Researcher: Our target is a CbrC family protein from Streptomycetaceae, possibly one domain of it. Target sequence: MSAALPSFRYHPEPVASGSVRESAEACACCERSTGWIYTATFYTAQDVNGQFCPWCIADGSAAERFEGEFTDSYGLDGVSEETLEHVTRRTPGFHAWQDPHWLVHCNDAAAFIGEVGYTELAAHPDALDQLRTDLRIGGWHDASRLENFLTHLAQGASAMLFRCTVCGTHLAYADAS
The binder is a 73-residue minibinder. Starting sequence: MGILVIKRSNLEEFLNKLVDEGVIKSFELREPSSDDARVEIYKENEKFLRIMIYYPDGREYRIKIPLKKPLKL

Co-folded model of the target and the binder:
Amino acid sequence: MSAALPSFRYHPEPVASGSVRESAEACACCERSTGWIYTATFYTAQDVNGQFCPWCIADGSAAERFEGEFTDSYGLDGVSEETLEHVTRRTPGFHAWQDPHWLVHCNDAAAFIGEVGYTELAAHPDALDQLRTDLRIGGWHDASRLENFLTHLAQGASAMLFRCTVCGTHLAYADAS
Amino acid sequence: MGILVIKRSNLEEFLNKLVDEGVIKSFELREPSSDDARVEIYKENEKFLRIMIYYPDGREYRIKIPLKKPLKL
Repeated sequence: MSAALPSFRYHPEPVASGSVRESAEACACCERSTGWIYTATFYTAQDVNGQFCPWCIADGSAAERFEGEFTDSYGLDGVSEETLEHVTRRTPGFHAWQDPHWLVHCNDAAAFIGEVGYTELAAHPDALDQLRTDLRIGGWHDASRLENFLTHLAQGASAMLFRCTVCGTHLAYADAS
Repeated sequence: MGILVIKRSNLEEFLNKLVDEGVIKSFELREPSSDDARVEIYKENEKFLRIMIYYPDGREYRIKIPLKKPLKL
């Protein structure tokens, strides 16, 4: 049994979400074979030969050494500088078709749960209603077409599901090509 | 601060020039080309280039590209 993975406040299940997977490959940062590798995006101008283990993400060493960030910070300008640093430098990012949009709620970053389809999203009516409302504001004026888009999530576009770290409400956005 | 505005159909040419000049390492565009989509390009800070793409149907996308060299827009 390998050592327990680090805890990530803003990405609590990184193996289930697919951002971290088992691997014998050495970490590009600490050069150890820890058993786990981060597989999603890292924004850096430097050449990185390989992928990072979750421990070098959690302690901030990978982001510091390679002067990079694990997520797009667009939309995070309302959180504290400490939260912004934590999300961008010490939290695993996630796989997305477009550059990720980290959601905010209750003046904190939300916790990323995973990429989901309609069935799982509908189990969280708060997130489903919020997503429906956001899509209407964004130009989805035909209710029939909007509901068809939502019911086909995970068959093209996906919902990126989050949970508020303060109040526990669920939030989502749609990630599509 | 400078904001460059172009059509989405011209974005690849712009980014290829930046690659050729060593300003960015590479790019990947997954958003469809269009003469009707509007692109805003600006420096988010000295480390990253921000690209915002706005389609007529209300879709918008954002792209973050690390800068290898200073860029003047």
What does the site look like?

Modeller: It is mostly loops, and rich in acid: the target's Asp47, Glu67, Glu69, Asp72 and Asp99. Among these lie aromatic residues, Tyr43, Tyr74 and Trp97, and one basic residue, Arg89. In the starting model, binder Lys25 pairs with Asp47, Arg50 and Arg62 with Asp72, and Lys64 with Glu69. Binder Phe48 rests against Glu69, and Pro66 against Tyr43, Thr44 and Ala45. Two like charges sit close: binder Glu44 near Asp72, and binder Lys47 near Arg89. Structures and outcomes alike are computed, with each substitution's effect inferred from how a structure prediction model scores the interface; nothing here is measured.

Researcher: Trial 1 makes two substitutions in the binder: Glu44 to Lys, on strand 2, and Lys68 to Arg, in a loop near the end. How do they fare?

Modeller: The pair is disfavored by the calculation, so the starting design remains the working design. Glu44 was near Asp72, and Lys68 lay against Ala45. The model gives no reliable placement for the variant, so its contacts can't explain the result, even though Lys44 would seem to suit an acidic neighbor.

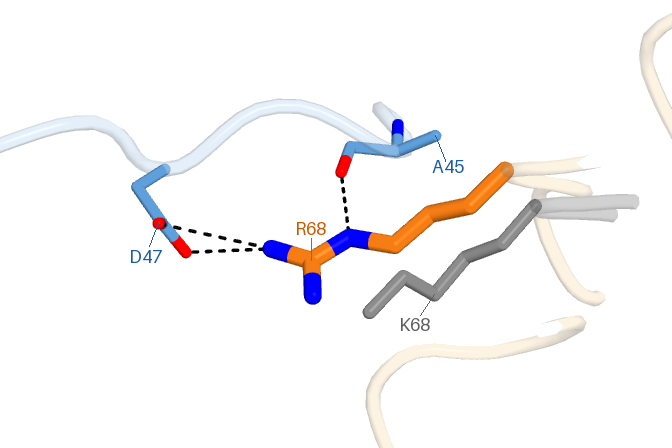
Lys68 to Arg beside the target's Ala45 and Asp47, with the old side chain gray, the new one orange and the target's residues blue. Throughout, dashed lines are the polar contacts of just the one model drawn; the description keeps to bonds found in a majority of the models.

Researcher: Trial 2 combines Ile51 to Val on strand 3 with Arg59 to Trp and Lys64 to Met on strand 4. What happens?

Modeller: The triple change scores above the starting design and becomes the working design. Met64 gives up Lys64's salt bridge with Glu69 and its side-chain hydrogen bond to the backbone of Thr71, but stays against Tyr43 and Asp72 and keeps its own backbone hydrogen bond to Asp99. Arg59 only grazed Ser177, whereas Trp59 rests on Ala176. Residue 51 has no steady contact either way. The larger nonpolar surface of Trp59 may help, but the three effects can't be separated.

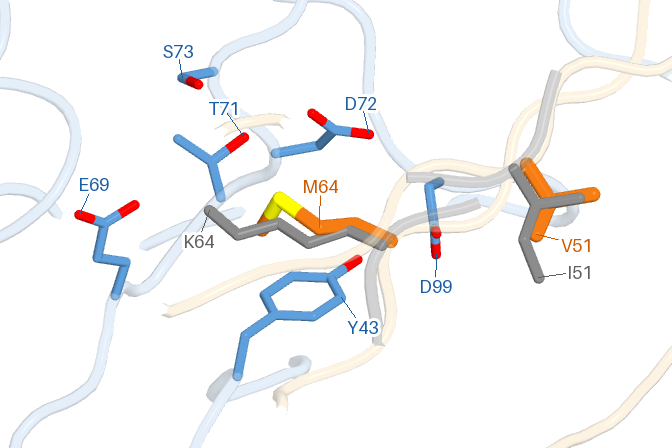
Lys64 to Met and Ile51 to Val, with the target's Tyr43, Glu69, Thr71, Asp72, Ser73 and Asp99.

Researcher: Trial 3 takes two arginines that face the target, Arg50 to Tyr on strand 3 and Arg62 to Ile on strand 4. Does the site accept them?

Modeller: They rank far lower than the working design, which stays as it is. Both arginines form salt bridges with Asp72 and lie against Tyr74, and Arg62 also hydrogen-bonds to the backbone of Asp99 and Pro100. The variant has no dependable pose. A likely reason is that neither new side chain carries a positive charge for Asp72.

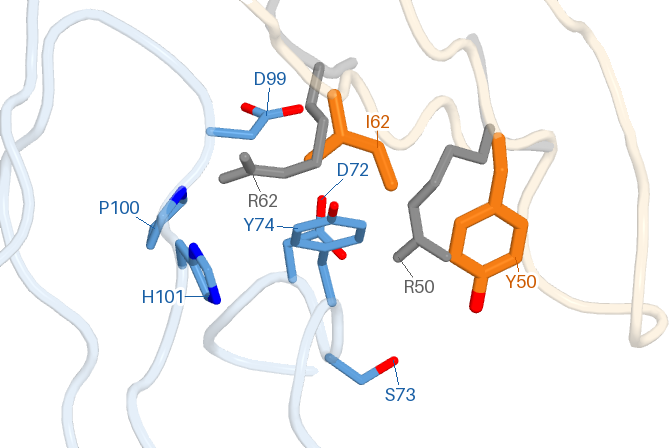
Arg62 to Ile and Arg50 to Tyr, laid onto the earlier design's pose, with the target's Asp72, Ser73, Tyr74, Asp99, Pro100 and His101.

Researcher: In trial 4, two loop residues change: Arg30 to Glu and Lys68 to Ile. What is the result?

Modeller: The variant is expected to be a weaker binder, and the working design stands. Arg30 lies against Trp97 and hydrogen-bonds to its backbone; Glu30 has no steady contact. Residue 68 makes only a slight touch on Ala45 before and after. Arg62 also loses its salt bridge with Asp72 and its bond to the backbone of Pro100. Losing Arg30's contacts probably contributes, though the substitutions came together.

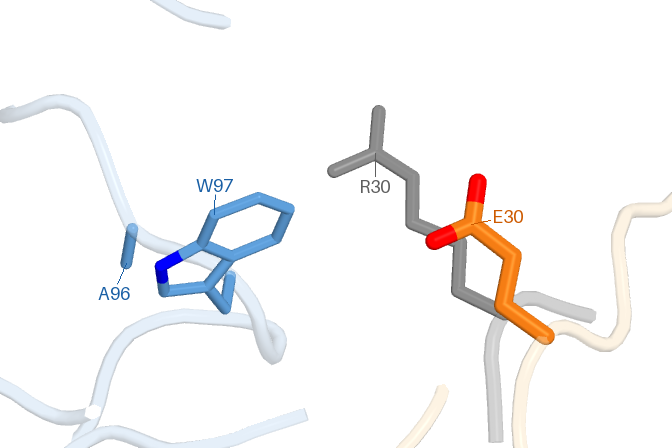
Arg30 to Glu beside the target's Ala96 and Trp97.

Researcher: Trial 5 pairs Arg50 to Ala on strand 3 with Asp57 to Val in a loop. Where does that land?

Modeller: It scores below the working design and is not carried forward. Ala50 has no steady contact, so the salt bridge with Asp72 and the contact with Tyr74 both go. Val57 keeps a faint touch on Gly139 but not the one on Trp140. Nearby, Met52 leaves Tyr74, and Arg62 loses its hydrogen bonds to the backbone of Asp99 and Pro100. Alanine is small and uncharged, which plausibly explains part of the drop.

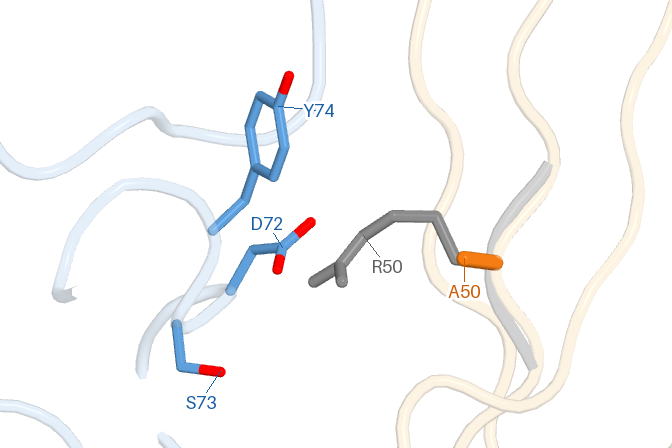
Arg50 to Ala beside the target's Asp72, Ser73 and Tyr74.

Researcher: Trial 6 substitutes Arg50 to Ser on strand 3, and Arg62 to Gln and Ile63 to Tyr on strand 4. Can polar side chains stand in for the arginines?

Modeller: Not in this combination: it is predicted to bind far worse, and the working design is kept. Serine and glutamine are polar but uncharged, so neither can replace a salt bridge with Asp72, which may be the main loss. Ile63 only grazed Asp99. No trustworthy pose emerges, so Tyr63's own effect is unknown.

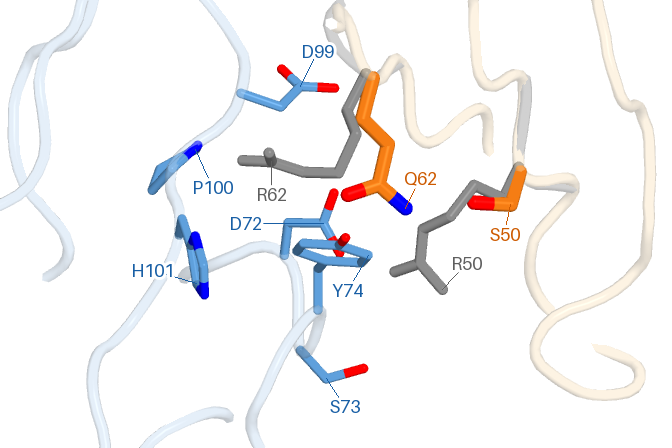
Arg62 to Gln and Arg50 to Ser, laid onto the earlier design's pose, with the target's Asp72, Ser73, Tyr74, Asp99, Pro100 and His101.

Researcher: Trial 7 changes Lys47 to Arg, in a loop, and Ile63 to Lys, on strand 4. How does the pair rank?

Modeller: It ranks higher, and both substitutions enter the working design. Arg47 forms a salt bridge with Glu69 while staying near the like-charged Arg89. Lys63 replaces isoleucine's light touch with a salt bridge to Asp99. Trp59 gains a side-chain hydrogen bond to the backbone of Ser177, though Met52 loses Tyr74. Two new pairings of opposite charge are a reasonable explanation, with the credit shared.

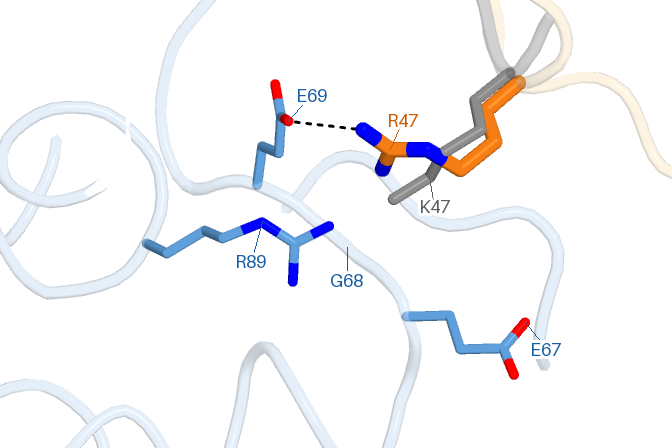
Lys47 to Arg beside the target's Glu67, Gly68, Glu69 and Arg89.

Researcher: Trial 8 is a single substitution, Pro66 to Ser, on strand 4. Better or worse?

Modeller: Worse, by the prediction, so Pro66 stays. Ser66 gains a side-chain hydrogen bond to the backbone of Thr44 and still meets Thr44 and Ala45, but loses Tyr43. Serine's smaller, more polar side chain probably suits the tyrosine less well.

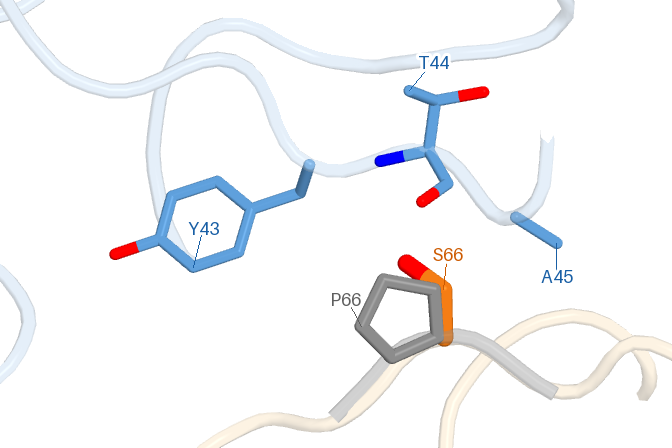
Pro66 to Ser beside the target's Tyr43, Thr44 and Ala45.

Researcher: Trial 9 returns to strand 2 with Glu44 to Ile alone. What does the calculation say?

Modeller: It favors Ile44, which joins the working design. The direct contacts hardly explain this: both side chains only brush Ser73. Met52 regains its contact with Tyr74, but whether that accounts for the gain is unclear.

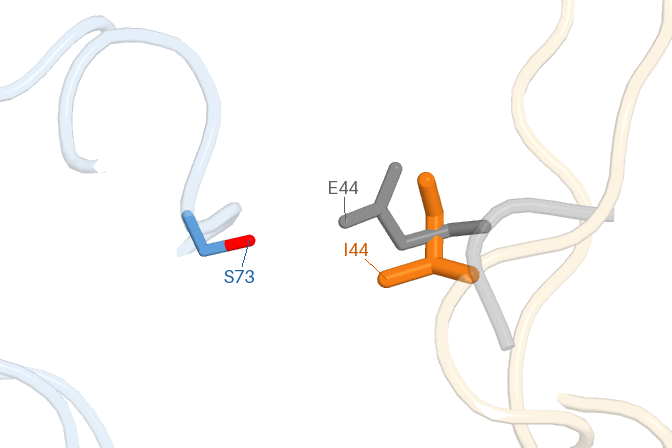
Glu44 to Ile beside the target's Ser73.

Researcher: Trial 10 alters neighbors on strand 4, Lys63 to Gly and Met64 to Glu. What follows?

Modeller: The variant scores far below the working design, which is unchanged. Lys63 pairs with Asp99, and Met64 touches Tyr43 and Asp72. Glycine has no side chain to make that pairing, and Glu64 would bring negative charge towards an acidic surface. That fits the large drop, but the model finds no reliable pose to confirm it.

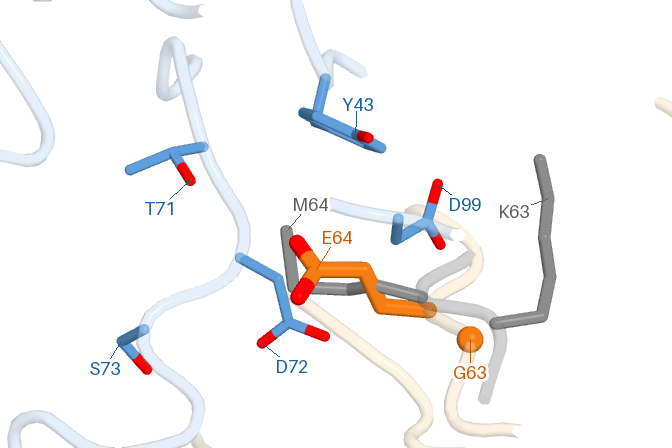
Met64 to Glu and Lys63 to Gly, laid onto the earlier design's pose, with the target's Tyr43, Thr71, Asp72, Ser73 and Asp99.

Researcher: Trial 11 tests Arg50 to Glu by itself, on strand 3. Does reversing the charge matter?

Modeller: Yes, it is disfavored, and Arg50 is retained. The salt bridge with Asp72 becomes a close pair of like charges, the likeliest reason for the loss, and the contact with Tyr74 disappears. Residues 60 and 62 also lose their backbone hydrogen bonds to Gln98. New contacts from Trp59 to Trp140 and from Arg62 to Asp72 don't make up for it.

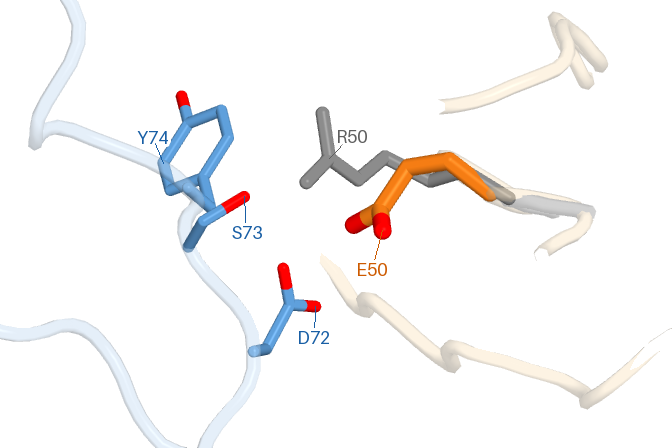
Arg50 to Glu beside the target's Asp72, Ser73 and Tyr74.

Researcher: Trial 12 changes Arg47 to Asn in the loop, with Phe48 to Lys and Arg50 to Ile on strand 3. How does this fare?

Modeller: It is predicted to bind far worse, so none of the three is kept. Lys48 does gain a salt bridge with Glu69, but Phe48's contact with Tyr43 is lost, and Asn47 and Ile50 hold nothing steadily. Lys25 also loses Asp47, and Arg30 the backbone of Trp97. One new charge pair seems a poor exchange for two lost ones and an aromatic contact.

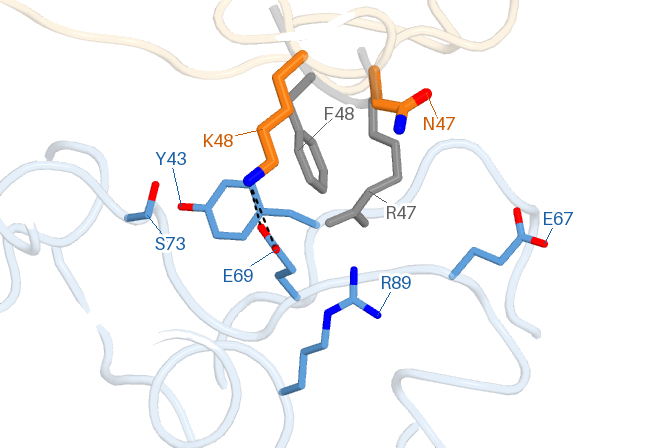
Phe48 to Lys and Arg47 to Asn, with the target's Tyr43, Glu67, Glu69, Ser73 and Arg89.

Researcher: Trial 13 is Lys63 to His on strand 4. Is histidine close enough to lysine?

Modeller: Apparently not: it ranks lower, and Lys63 remains. His63 only grazes Asp99, where lysine forms a salt bridge. Arg62 gains contact with Asp99 but loses its backbone hydrogen bond to Gln98. Histidine is often uncharged near neutral pH, so it is probably a weaker partner for an acid.

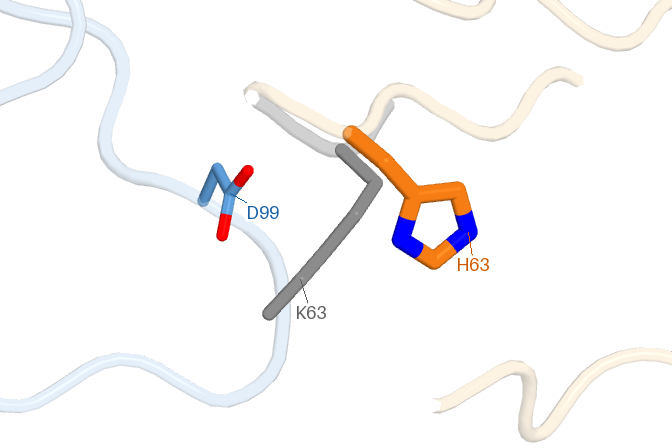
Lys63 to His beside the target's Asp99.

Researcher: Trial 14 substitutes Phe48 to Met on strand 3. Does another nonpolar side chain serve?

Modeller: It scores below the working design, and Phe48 stays. Met48 keeps Tyr43 but loses Glu69, and neighboring Arg47 loses its salt bridge with Glu69 too. Methionine lacks phenylalanine's aromatic ring, which may matter beside Tyr43.

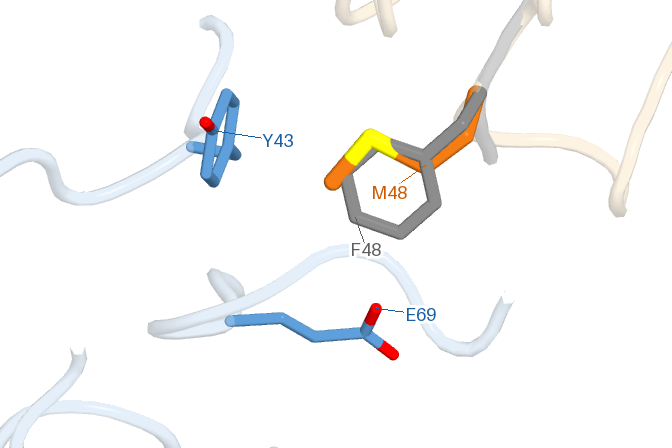
Phe48 to Met beside the target's Tyr43 and Glu69.

Researcher: Trial 15 joins Lys25 to Ala, in a loop, with Pro66 to Phe on strand 4. What comes of it?

Modeller: The pair ranks far lower and is dropped. Alanine can't keep Lys25's salt bridge with Asp47, a probable part of the cost. Pro66 sat against Tyr43, Thr44 and Ala45; with no dependable pose, how Phe66 would meet them is unknown.

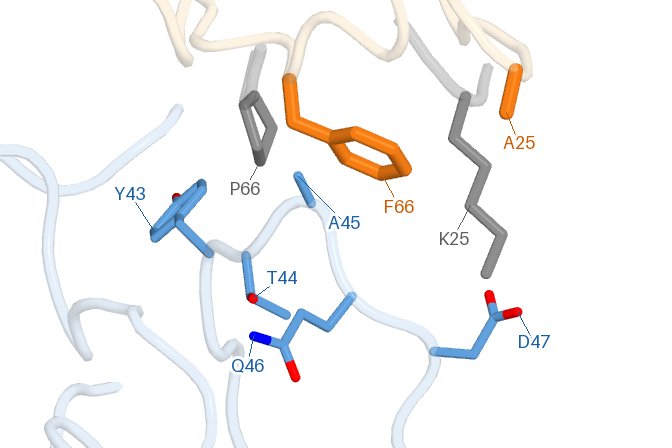
Pro66 to Phe and Lys25 to Ala, with the target's Tyr43, Thr44, Ala45, Gln46 and Asp47.

Researcher: Trial 16 changes Met1 to Gly, at the chain's start, and Glu60 to Ile, on strand 4. Any effect?

Modeller: The variant is expected to be a stronger binder, and both substitutions are carried forward. Residue 1 has no steady contact before or after, and residue 60 keeps its backbone hydrogen bond to Gln98. Elsewhere, Trp59 now meets Trp97, while Arg47 exchanges its salt bridge with Glu69 for contact with Glu67. Removing a negative charge near an acidic site may help, but the contacts don't settle it.

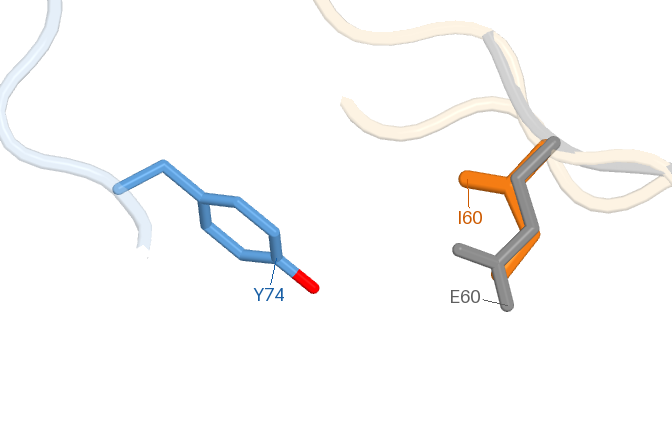
Glu60 to Ile beside the target's Tyr74.

Researcher: Trial 17 combines Lys25 to Arg in the loop, Phe48 to Leu on strand 3 and Ile60 to Arg on strand 4. Does it improve the working design?

Modeller: No, it is predicted to bind far worse. Arg25 keeps the salt bridge with Asp47 and touches Ala45, but loses Lys25's side-chain hydrogen bond to the backbone of Gln46. Leu48 only skims Tyr43 and Glu69. Arg60 keeps the backbone bond to Gln98, yet Trp59 and Tyr61 both lose Trp97. Weaker aromatic contacts may explain much of this, though no single substitution can be blamed.

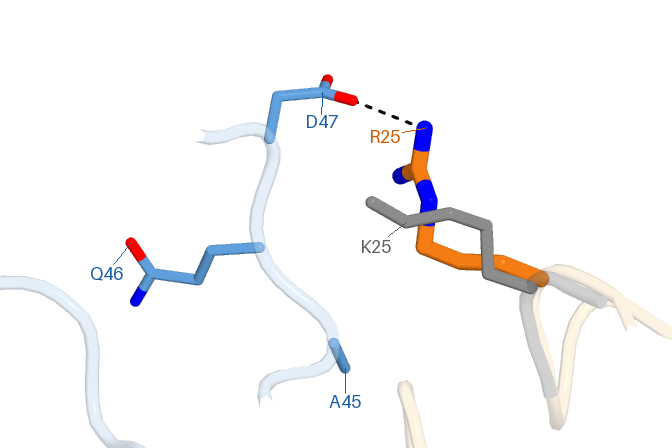
Lys25 to Arg beside the target's Ala45, Gln46 and Asp47.

Researcher: Which design is best overall, then?

Modeller: The one from trial 16, which ranks far above the start. Final sequence: GGILVIKRSNLEEFLNKLVDEGVIKSFELREPSSDDARVEIYKINERFLRVMIYYPDGWIYRKMIPLKKPLKL

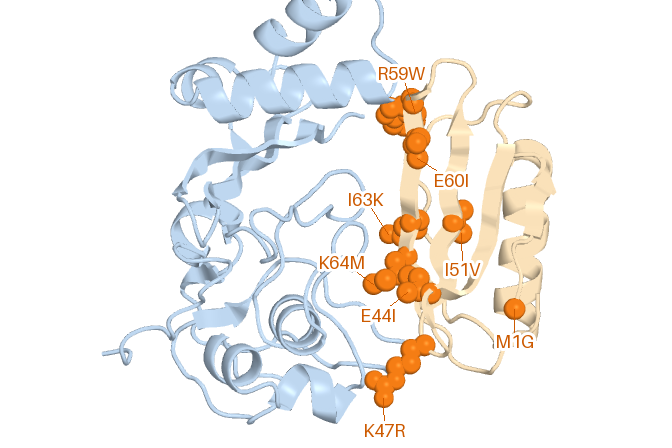
The whole final complex, with the target pale blue, the binder pale orange and the side chains that differ from the start shown as orange spheres.

Researcher: What does this target want from a binder?

Modeller: The predictions favor positive charge facing its acids. Arg50 is the best supported: every replacement tried ranks lower, including glutamate alone. Arg62 shares Asp72, but was only ever changed along with Arg50. Lysine at 63 suits Asp99 better than histidine does, and Lys25 serves Asp47, though its replacements were tested only in company.

Phe48 and Pro66 cover Tyr43. Methionine for Phe48 and serine for Pro66 each rank lower alone, so an aromatic ring at 48 and proline at 66 look worth keeping. Trp59, Met64 and Arg47 arrived in favorable combinations, so their separate worth is less certain, as is that of Arg30 beside Trp97.

Away from the main contacts, isoleucine is favored over glutamate at 44, and probably at 60, for reasons the contacts leave open. What to avoid is acid facing Asp72, and trading arginines for uncharged side chains. Nor does a new salt bridge guarantee a gain, as Lys48 shows. Whether any of these designs really binds is still unknown.